The starting design was a helical minibinder of 83 residues that could not be placed reliably on its target, a bacterial glyoxalase/bleomycin resistance protein/dioxygenase.

Target sequence: MDEQPYAAAITFVPVADLHASAVCYGAALGLPLVLDQGGIHIYRVARGGYLGLCQQAAPPIADDRLILTIVTADVDAVYQRLVAAGITTDGPPRENPRYRIYHFFARDPDGYRLEVQRFLHPFDGDERQTR

Starting design: GAKEELDRFLERMAKKMGDNEEFQKAFKEYAAAEQSEKSRYFARFQSLIEKHASPEDMERFYQILGKVARASKEERKRKRLAQ

Here is the predicted structure of the unmutated complex.
């Protein structure tokens, strides 16, 4: 039996402006804000998966080796919402046959790489096909 | 500015959705909140507008939010230069 040994995972990244981040993560991506601790916002991405944003006075330097990936059946709909919100994308969603995914990339307000994708094969995760 | 534009947009939406108790509650809370806390309501309004309003209203909502984010960036730049 698979048991999860931990209740949740949170990825924390520094951001320059929580309000600008809220346009991307709160509005365009539609993620619920589940914790507000003043200079820290935590969004729920999925069951047990969270993104924490820590506001800093100096602009953060985005690390291109980090990709914030969101898995959803609704890749096309998310793309349209991000474009409507003025979020930079690398173009419309497309297949990547090497990894068997359907995806696109965007840059959040701080320049972090954001990936929105679905798998084109069975994935041994929990929420792959939830709508 | 952009923040006042957002306030006016949400007020117009509240008038259009007069019978929607959830929207009325969200707008009342938003209007009463301090400016520094208003972004906590963006996800609620995105959900409510998407569920109950037109695609054109959603597009307008995103355009205005983009202006708010840009205005915030300009304000931070001014503060750094003044130091």
């Amino acid at each position: 039996m698979d048991e999860q040994p931990y209740a949740a995972a949170i990825t924390f990244v520094p951001v320059a402006d929580l309000h600008a981040s809220a346009v991307c993560y709160g509005a365009a991506l539609g993620l619920p804000l589940v914790l507000d601790q003043g200079g820290i916002h935590i969004y729920r991405v999925a069951r047990g998966g969270y993104l924490g944003l820590c506001q800093q006075a100096a602009p953060p330097i985005a690390d291109d080796r980090l990709i914030l990936t969101i898995v959803t059946a609704d890749v096309d709909a998310v793309y349209q919402r991000l474009v409507a919100a003025g979020i930079t994308t690398d173009g419309p969603p497309r297949e990547n046959p090497r990894y068997r995914i359907y995806h696109f990339f965007a840059r959040d307000p701080d320049g972090y790489r954001l990936e929105v994708q679905r798998f084109l094969h069975p994935f041994d995760g929990d929420e792959r096909q939830t709508r | 500015g952009a923040k006042e534009e957002l306030d006016r947009f949400l007020e117009r939406m509240a008038k259009k959705m007069g019978d929607n108790e959830e929207f009325q509650k969200a707008f009342k809370e938003y209007a009463a909140a301090e400016q520094s806390e208003k972004s906590r309501y963006f996800a609620r309004f995105q959900s409510l507008i998407e569920k109950h309003a037109s695609p054109e209203d959603m597009e307008r909502f995103y355009q205005i939010l983009g202006k708010v984010a840009r205005a915030s960036k300009e304000e931070r730049k001014r503060k750094r230069l003044a130091q």

All structures and changes in binding described here were computed, and none was measured. Each design was made by mutating the best sequence so far, called the reference, and was then compared with it. The starting design was the first reference.

Y62E, in the binder's fourth helix, lowered predicted affinity. The mutation exchanged a large aromatic side chain for a flexible, negatively charged one. Neither version had a dependable position on the target, so the loss could not be traced to any contact. Tyr62 was retained.

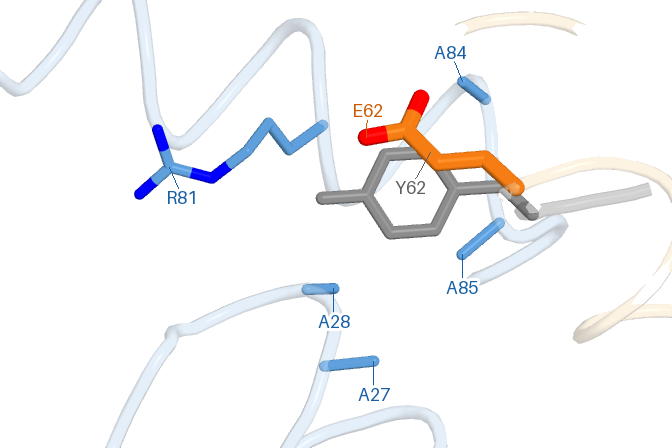
Y62E is shown with the old side chain in gray, the new one in orange, and target residues Ala27, Ala28, Arg81, Ala84 and Ala85 in blue. Throughout, dashed lines are the polar contacts of just the one model drawn; the text goes by what most predictions agree on, which may be fewer bonds.

K73I, farther along the same helix, came out far ahead in the prediction. The binder now took up a well-defined position, with the side chain of Ile73 against target Ala20 and its backbone hydrogen-bonded to target Asp17. Alanine offers only a small nonpolar surface, which a branched hydrocarbon probably covered better than a long, charged lysine could. This design became the reference.

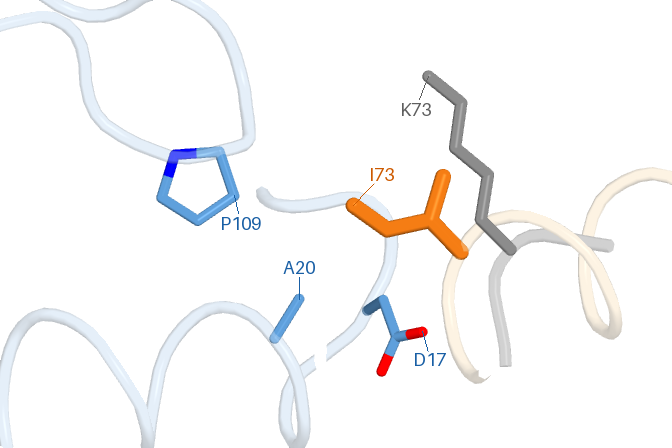
K73I is shown with target residues Asp17, Ala20 and Pro109.

Predicted affinity was much lower for I73E/R80Q, both in the fourth helix. Glu73 lost the packing on target Ala20 and only grazed Asp17, while Gln80 lacked the hydrogen bond that arginine had made to the backbone of target Ala57. The binder's unchanged Arg76 also lost its hydrogen bond to target Ala16 and its packing on Asp17. A carboxylate beside an aspartate may have been repelled, although either mutation could have caused the drop. Neither was kept.

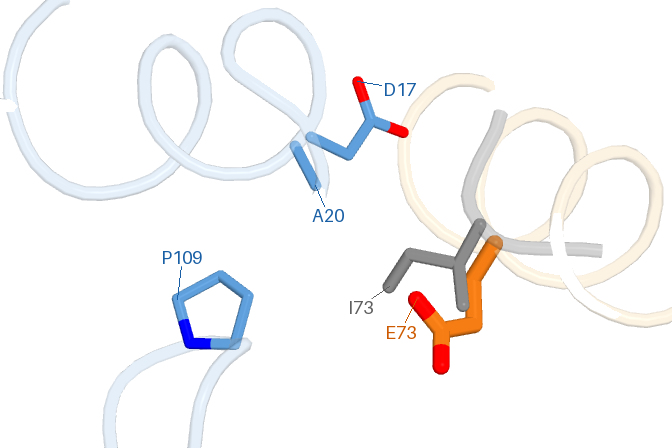
I73E is shown with target residues Asp17, Ala20 and Pro109.

The S72N design fell behind the reference in the prediction. Ser72, in the fourth helix, had formed a hydrogen bond to target Asp17. Asparagine also made such a bond and added packing against the same residue, while binder Arg80 gained contact with target Pro59. These contacts did not explain the result, a reminder that touching more of the target need not help. Serine stayed.

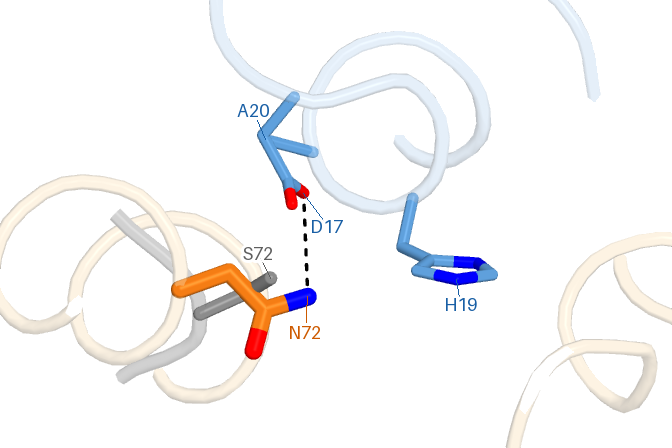
S72N appears alongside target residues Asp17, His19 and Ala20.

Combining two fourth-helix mutations in Q63I/R76Y gave a far lower predicted affinity. Position 63 only brushed target Ala84 with either side chain. Arg76, however, had lain against target Asp17, formed a salt bridge with it and hydrogen-bonded to the backbone of Ala16. Tyrosine instead packed against target Ala16, Ala57 and Pro59 and bonded to the backbones of Ala57 and Ala58. Losing the charge pair was a plausible cause, though R76Y was not tested alone. The reference was unchanged.

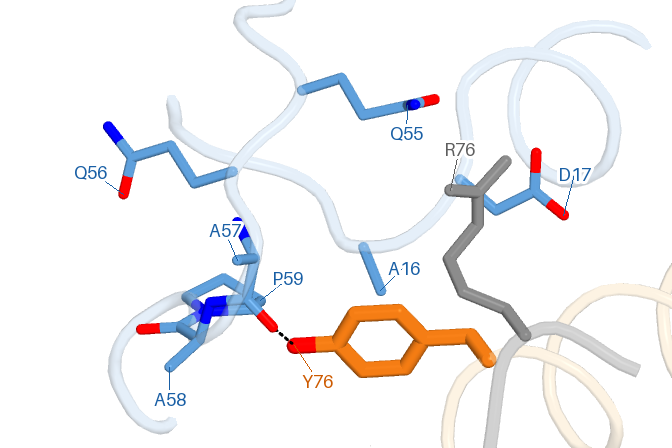
R76Y is shown with target residues Ala16, Asp17 and the stretch from Gln55 to Pro59.

A43Q, in the binder's third helix, left predicted affinity about where it was. Alanine had rested on target Gly26, and the longer glutamine kept that contact while reaching on to Gly30, Leu31 and Pro32. The extra packing may have been offset by the cost of immobilizing a flexible polar side chain. The mutation was not adopted.

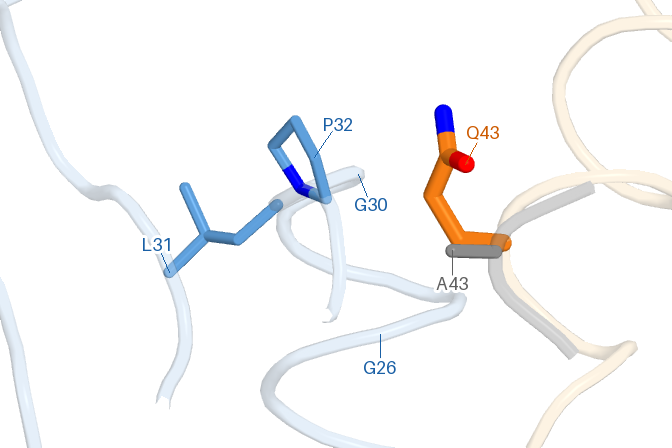
A43Q is drawn with target residues Gly26, Gly30, Leu31 and Pro32.

With Q46S, one turn along the third helix, predicted affinity was much higher. Glutamine had simply packed against target Ala27, whereas serine both packed there and hydrogen-bonded to that residue's backbone. A hydroxyl on so short a side chain can satisfy a backbone group while leaving two helices room to lie close together, which probably accounted for the gain. The new reference carried Q46S/K73I.

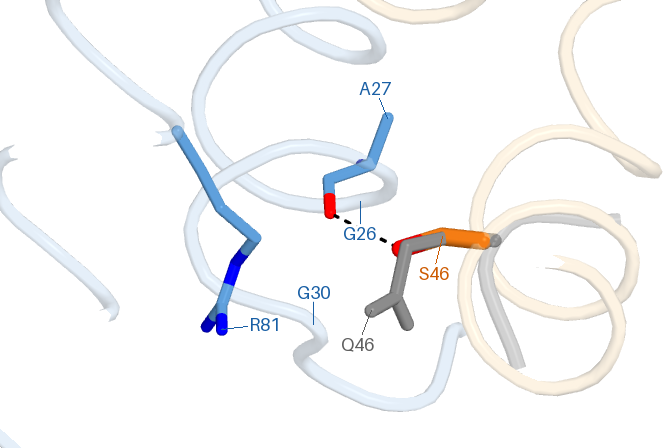
Q46S is shown with target residues Gly26, Ala27, Gly30 and Arg81.

A69G came out about level in the prediction. The methyl group of Ala69, in the fourth helix, had sat against target Ala20 and Val23, and glycine made only glancing contact with these and Asp17. The salt bridge from binder Glu50 to target Arg81 also disappeared, as did the backbone hydrogen bond from binder Ile73 to Asp17. Why these losses cost so little was not evident from the contacts. Ala69 remained in the reference.

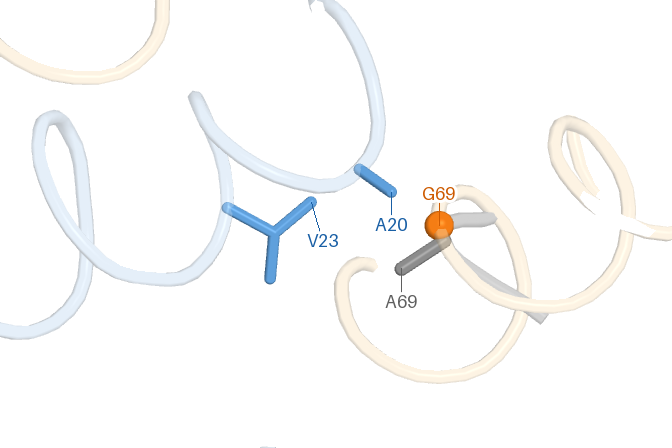
A69G appears with target residues Ala20 and Val23.

Reversing a charge with E74R made no appreciable difference to predicted affinity. Although this fourth-helix position adjoined Ile73, neither glutamate nor arginine made lasting contact with the target. Consecutive residues in a helix point about a hundred degrees apart, so one can sit in an interface while its neighbor misses it. Glu74 was left in place.

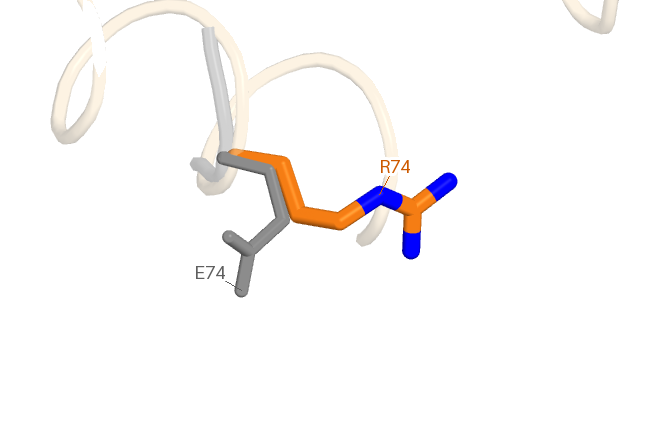
E74R is shown with no target residue near enough to be drawn.

E50Y, in the third helix, came out behind in the prediction. Glutamate had formed a salt bridge with target Arg81, whereas tyrosine scarcely reached that residue. The design thus gave up a charge pair and took on a bulky ring with little to pack against, and the ring may have been the more costly change. The reference kept Glu50.

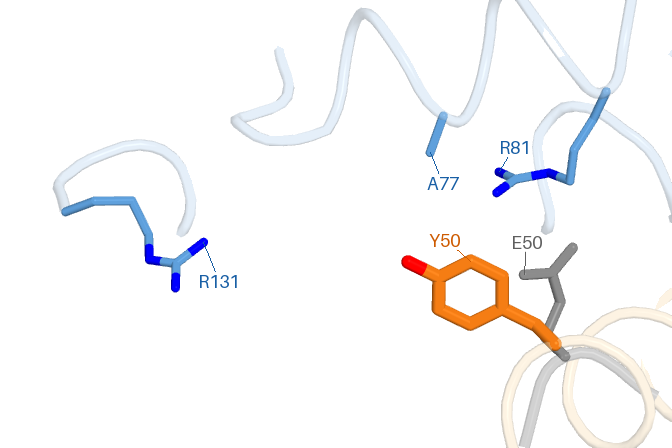
E50Y is shown with target residues Ala77, Arg81 and Arg131.

Predicted affinity was essentially unchanged by S36T. Serine at this third-helix position lay at the fringe of the interface, just grazing target His19, and threonine did the same. Its additional methyl group apparently found neither a useful surface nor an obstacle, and the mutation was not carried forward.

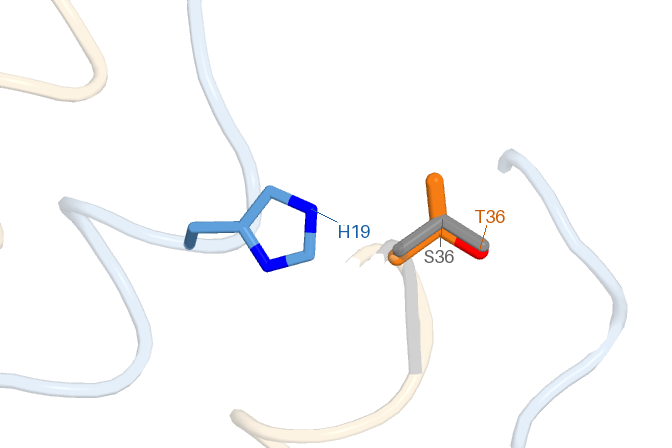
S36T is drawn beside target His19.

S39N/R76H, which altered the third and fourth helices together, had lower predicted affinity than the reference. Ser39 had packed against target His19 and hydrogen-bonded to it; asparagine touched His19 and Ala22 but made no such bond. His76 still lay against target Asp17, but without the salt bridge or the bond to the Ala16 backbone, as might be expected of a shorter and mostly neutral side chain. Both sites lost polar interactions, so the decline could not be assigned to one. Both mutations were dropped.

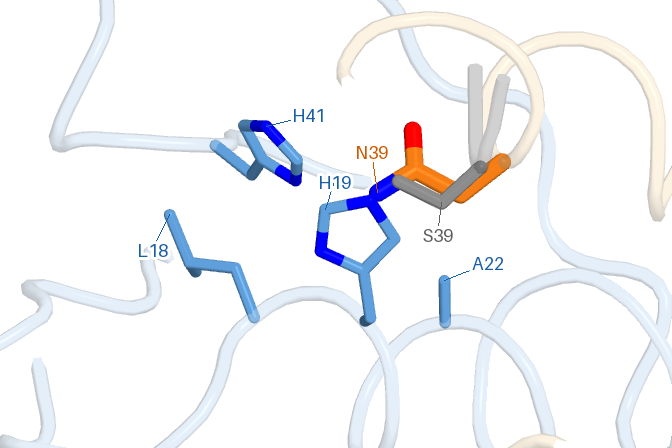
S39N is shown with target residues Leu18, His19, Ala22 and His41.

The third-helix pair S46M/E50D finished far behind in the prediction, and the binder no longer had a well-defined position on the target. Methionine lacked the hydroxyl with which Ser46 could bond to the backbone of target Ala27, and its bulk may have pushed the helices apart. Aspartate preserved the charge of Glu50 but had less reach toward target Arg81. With two mutations and no trustworthy structure, both explanations remained tentative. The reference stood.

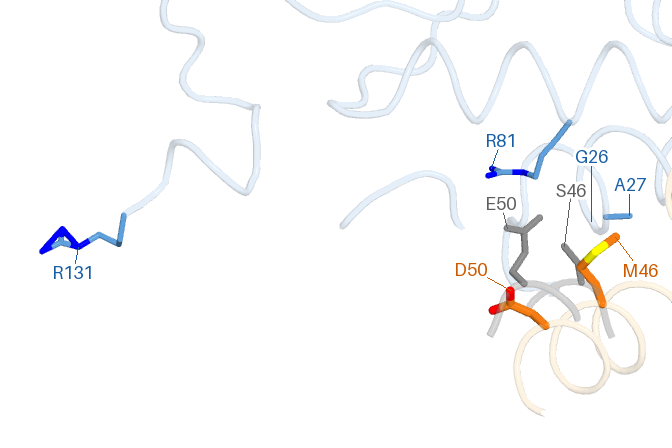
S46M/E50D is shown with target residues Gly26, Ala27, Arg81 and Arg131.

S36Q was roughly even with the reference in predicted affinity. Despite its greater length, glutamine made only the same faint contact with target His19 as serine and threonine had. The position seemed to tolerate neutral polar side chains of different sizes, and Ser36 was retained.

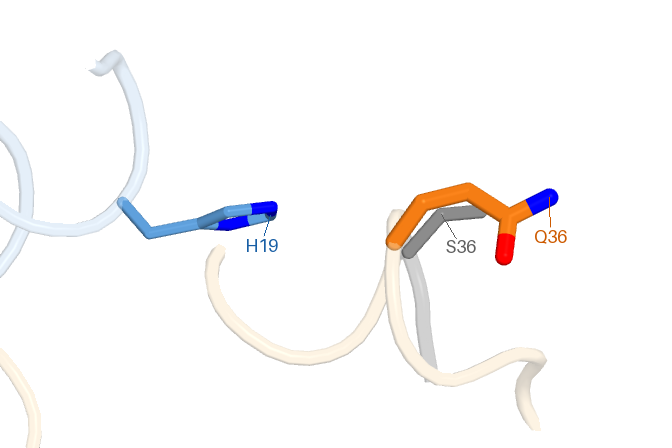
S36Q appears beside target His19.

E50T came out neither ahead nor behind in the prediction. The salt bridge to target Arg81 was lost, and threonine hardly touched that residue. This suggested that the bridge contributed little, as is common when charged groups are well solvated, and that E50Y had suffered from something particular to tyrosine. Glutamate stayed in the reference.

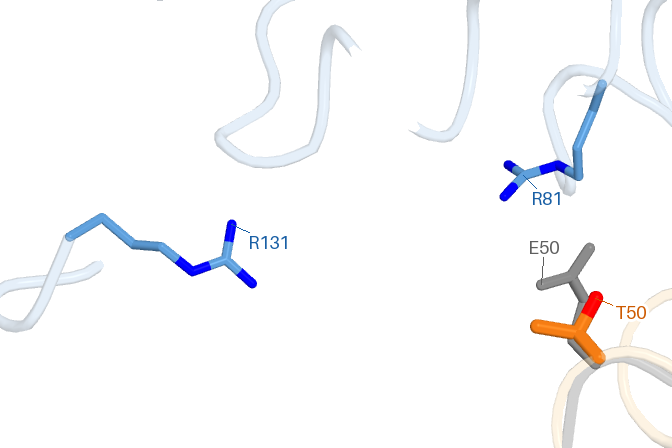
E50T is drawn with target residues Arg81 and Arg131.

For R40N/A43S, both in the third helix, predicted affinity was higher. Arg40 had packed against target Leu33 and Asp36 and formed a salt bridge with the latter. Asparagine kept the Leu33 contact and hydrogen-bonded to Asp36, while Ser43 rested on target Gly26 as alanine had. Binder Glu37 now lay near Asp36, normally an unfavorable meeting of like charges. A compact amide may have cost less to hold in place than arginine, but the contacts did not clearly explain the gain or show which mutation produced it. Both entered the reference.

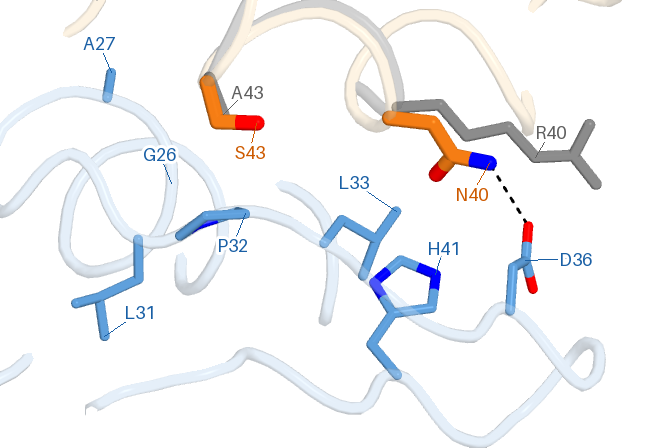
R40N/A43S is shown with target residues Gly26, Ala27, Leu31, Pro32, Leu33, Asp36 and His41.

Y62D/S72Y, in the fourth helix, gave about the same predicted affinity as this reference. Tyr62 had spanned target Ala27, Ala28, Arg81, Ala84 and Ala85; aspartate let go of the first two but formed a salt bridge with Arg81. Tyr72 traded the hydrogen bond to target Asp17 for packing on His19. Elsewhere, binder Ser46 gained a hydrogen bond to Arg81, and binder Met58 and Phe61 settled against Arg81 and Ala27, respectively. Binder Glu37 was no longer close to target Asp36, but the Glu50 salt bridge and the Ile73 backbone bond were lost. Gains and losses seemed to cancel, and the pair was not adopted.

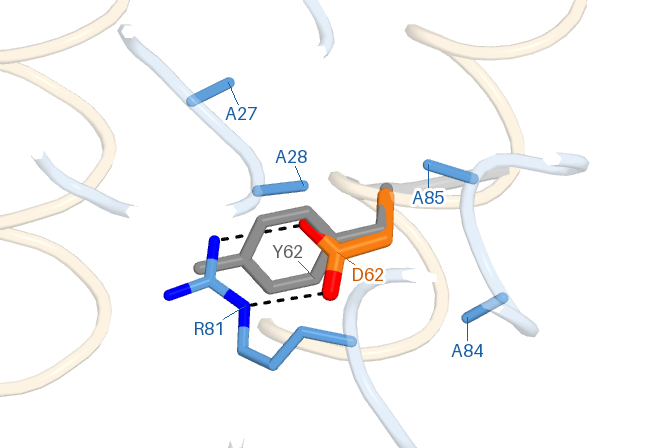
Y62D is shown with target residues Ala27, Ala28, Arg81, Ala84 and Ala85.

The best design overall was R40N/A43S/Q46S/K73I. Its predicted affinity was far higher than that of the starting design, and its third and fourth helices formed a confidently modelled interface.

Final design: GAKEELDRFLERMAKKMGDNEEFQKAFKEYAAAEQSEKSNYFSRFSSLIEKHASPEDMERFYQILGKVARASIEERKRKRLAQ

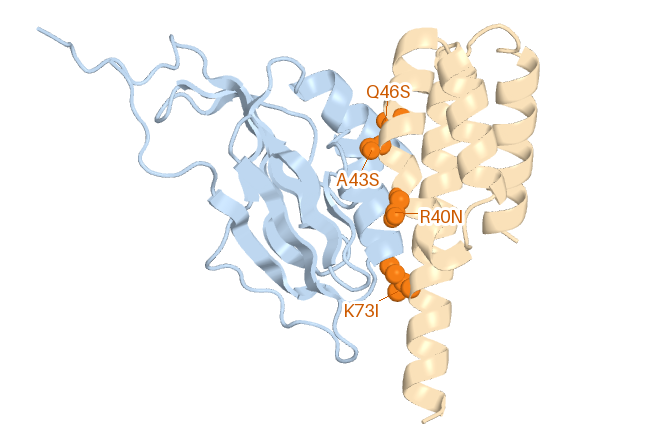
The whole final complex is shown with the target in pale blue, the binder in pale orange, and the side chains that differ from the start as orange spheres.

Taken together, the predictions favored a binder that fitted closely over the target's small helical residues from Ala20 to Ala28. The clearest preferences were for a nonpolar side chain, isoleucine, at binder position 73 against Ala20, and a small hydrogen-bonding one, serine, at position 46 against the Ala27 backbone. Binder Phe42, Leu65 and Ala69 covered the surface around target Val23, and Tyr62 reached across to the target helix bearing Arg81, although positions 42 and 65 were never varied.

Around this patch, the favored designs placed binder Ser72 and Arg76 at target Asp17, Ser39 at target His19 and Arg80 by target Pro59, with Asn40 and Ser43, tested only as a pair, at target Asp36 and Gly26. Binder positions 36, 69 and 74 tolerated the mutations tried, and the salt bridge from position 50 appeared dispensable. The predictions argued against tyrosine at 50, asparagine at 72 and, in the starting sequence, glutamate at 62. They also disfavored the paired mutations that put an acid at 73, restored bulk at 46 or removed the arginine at 76.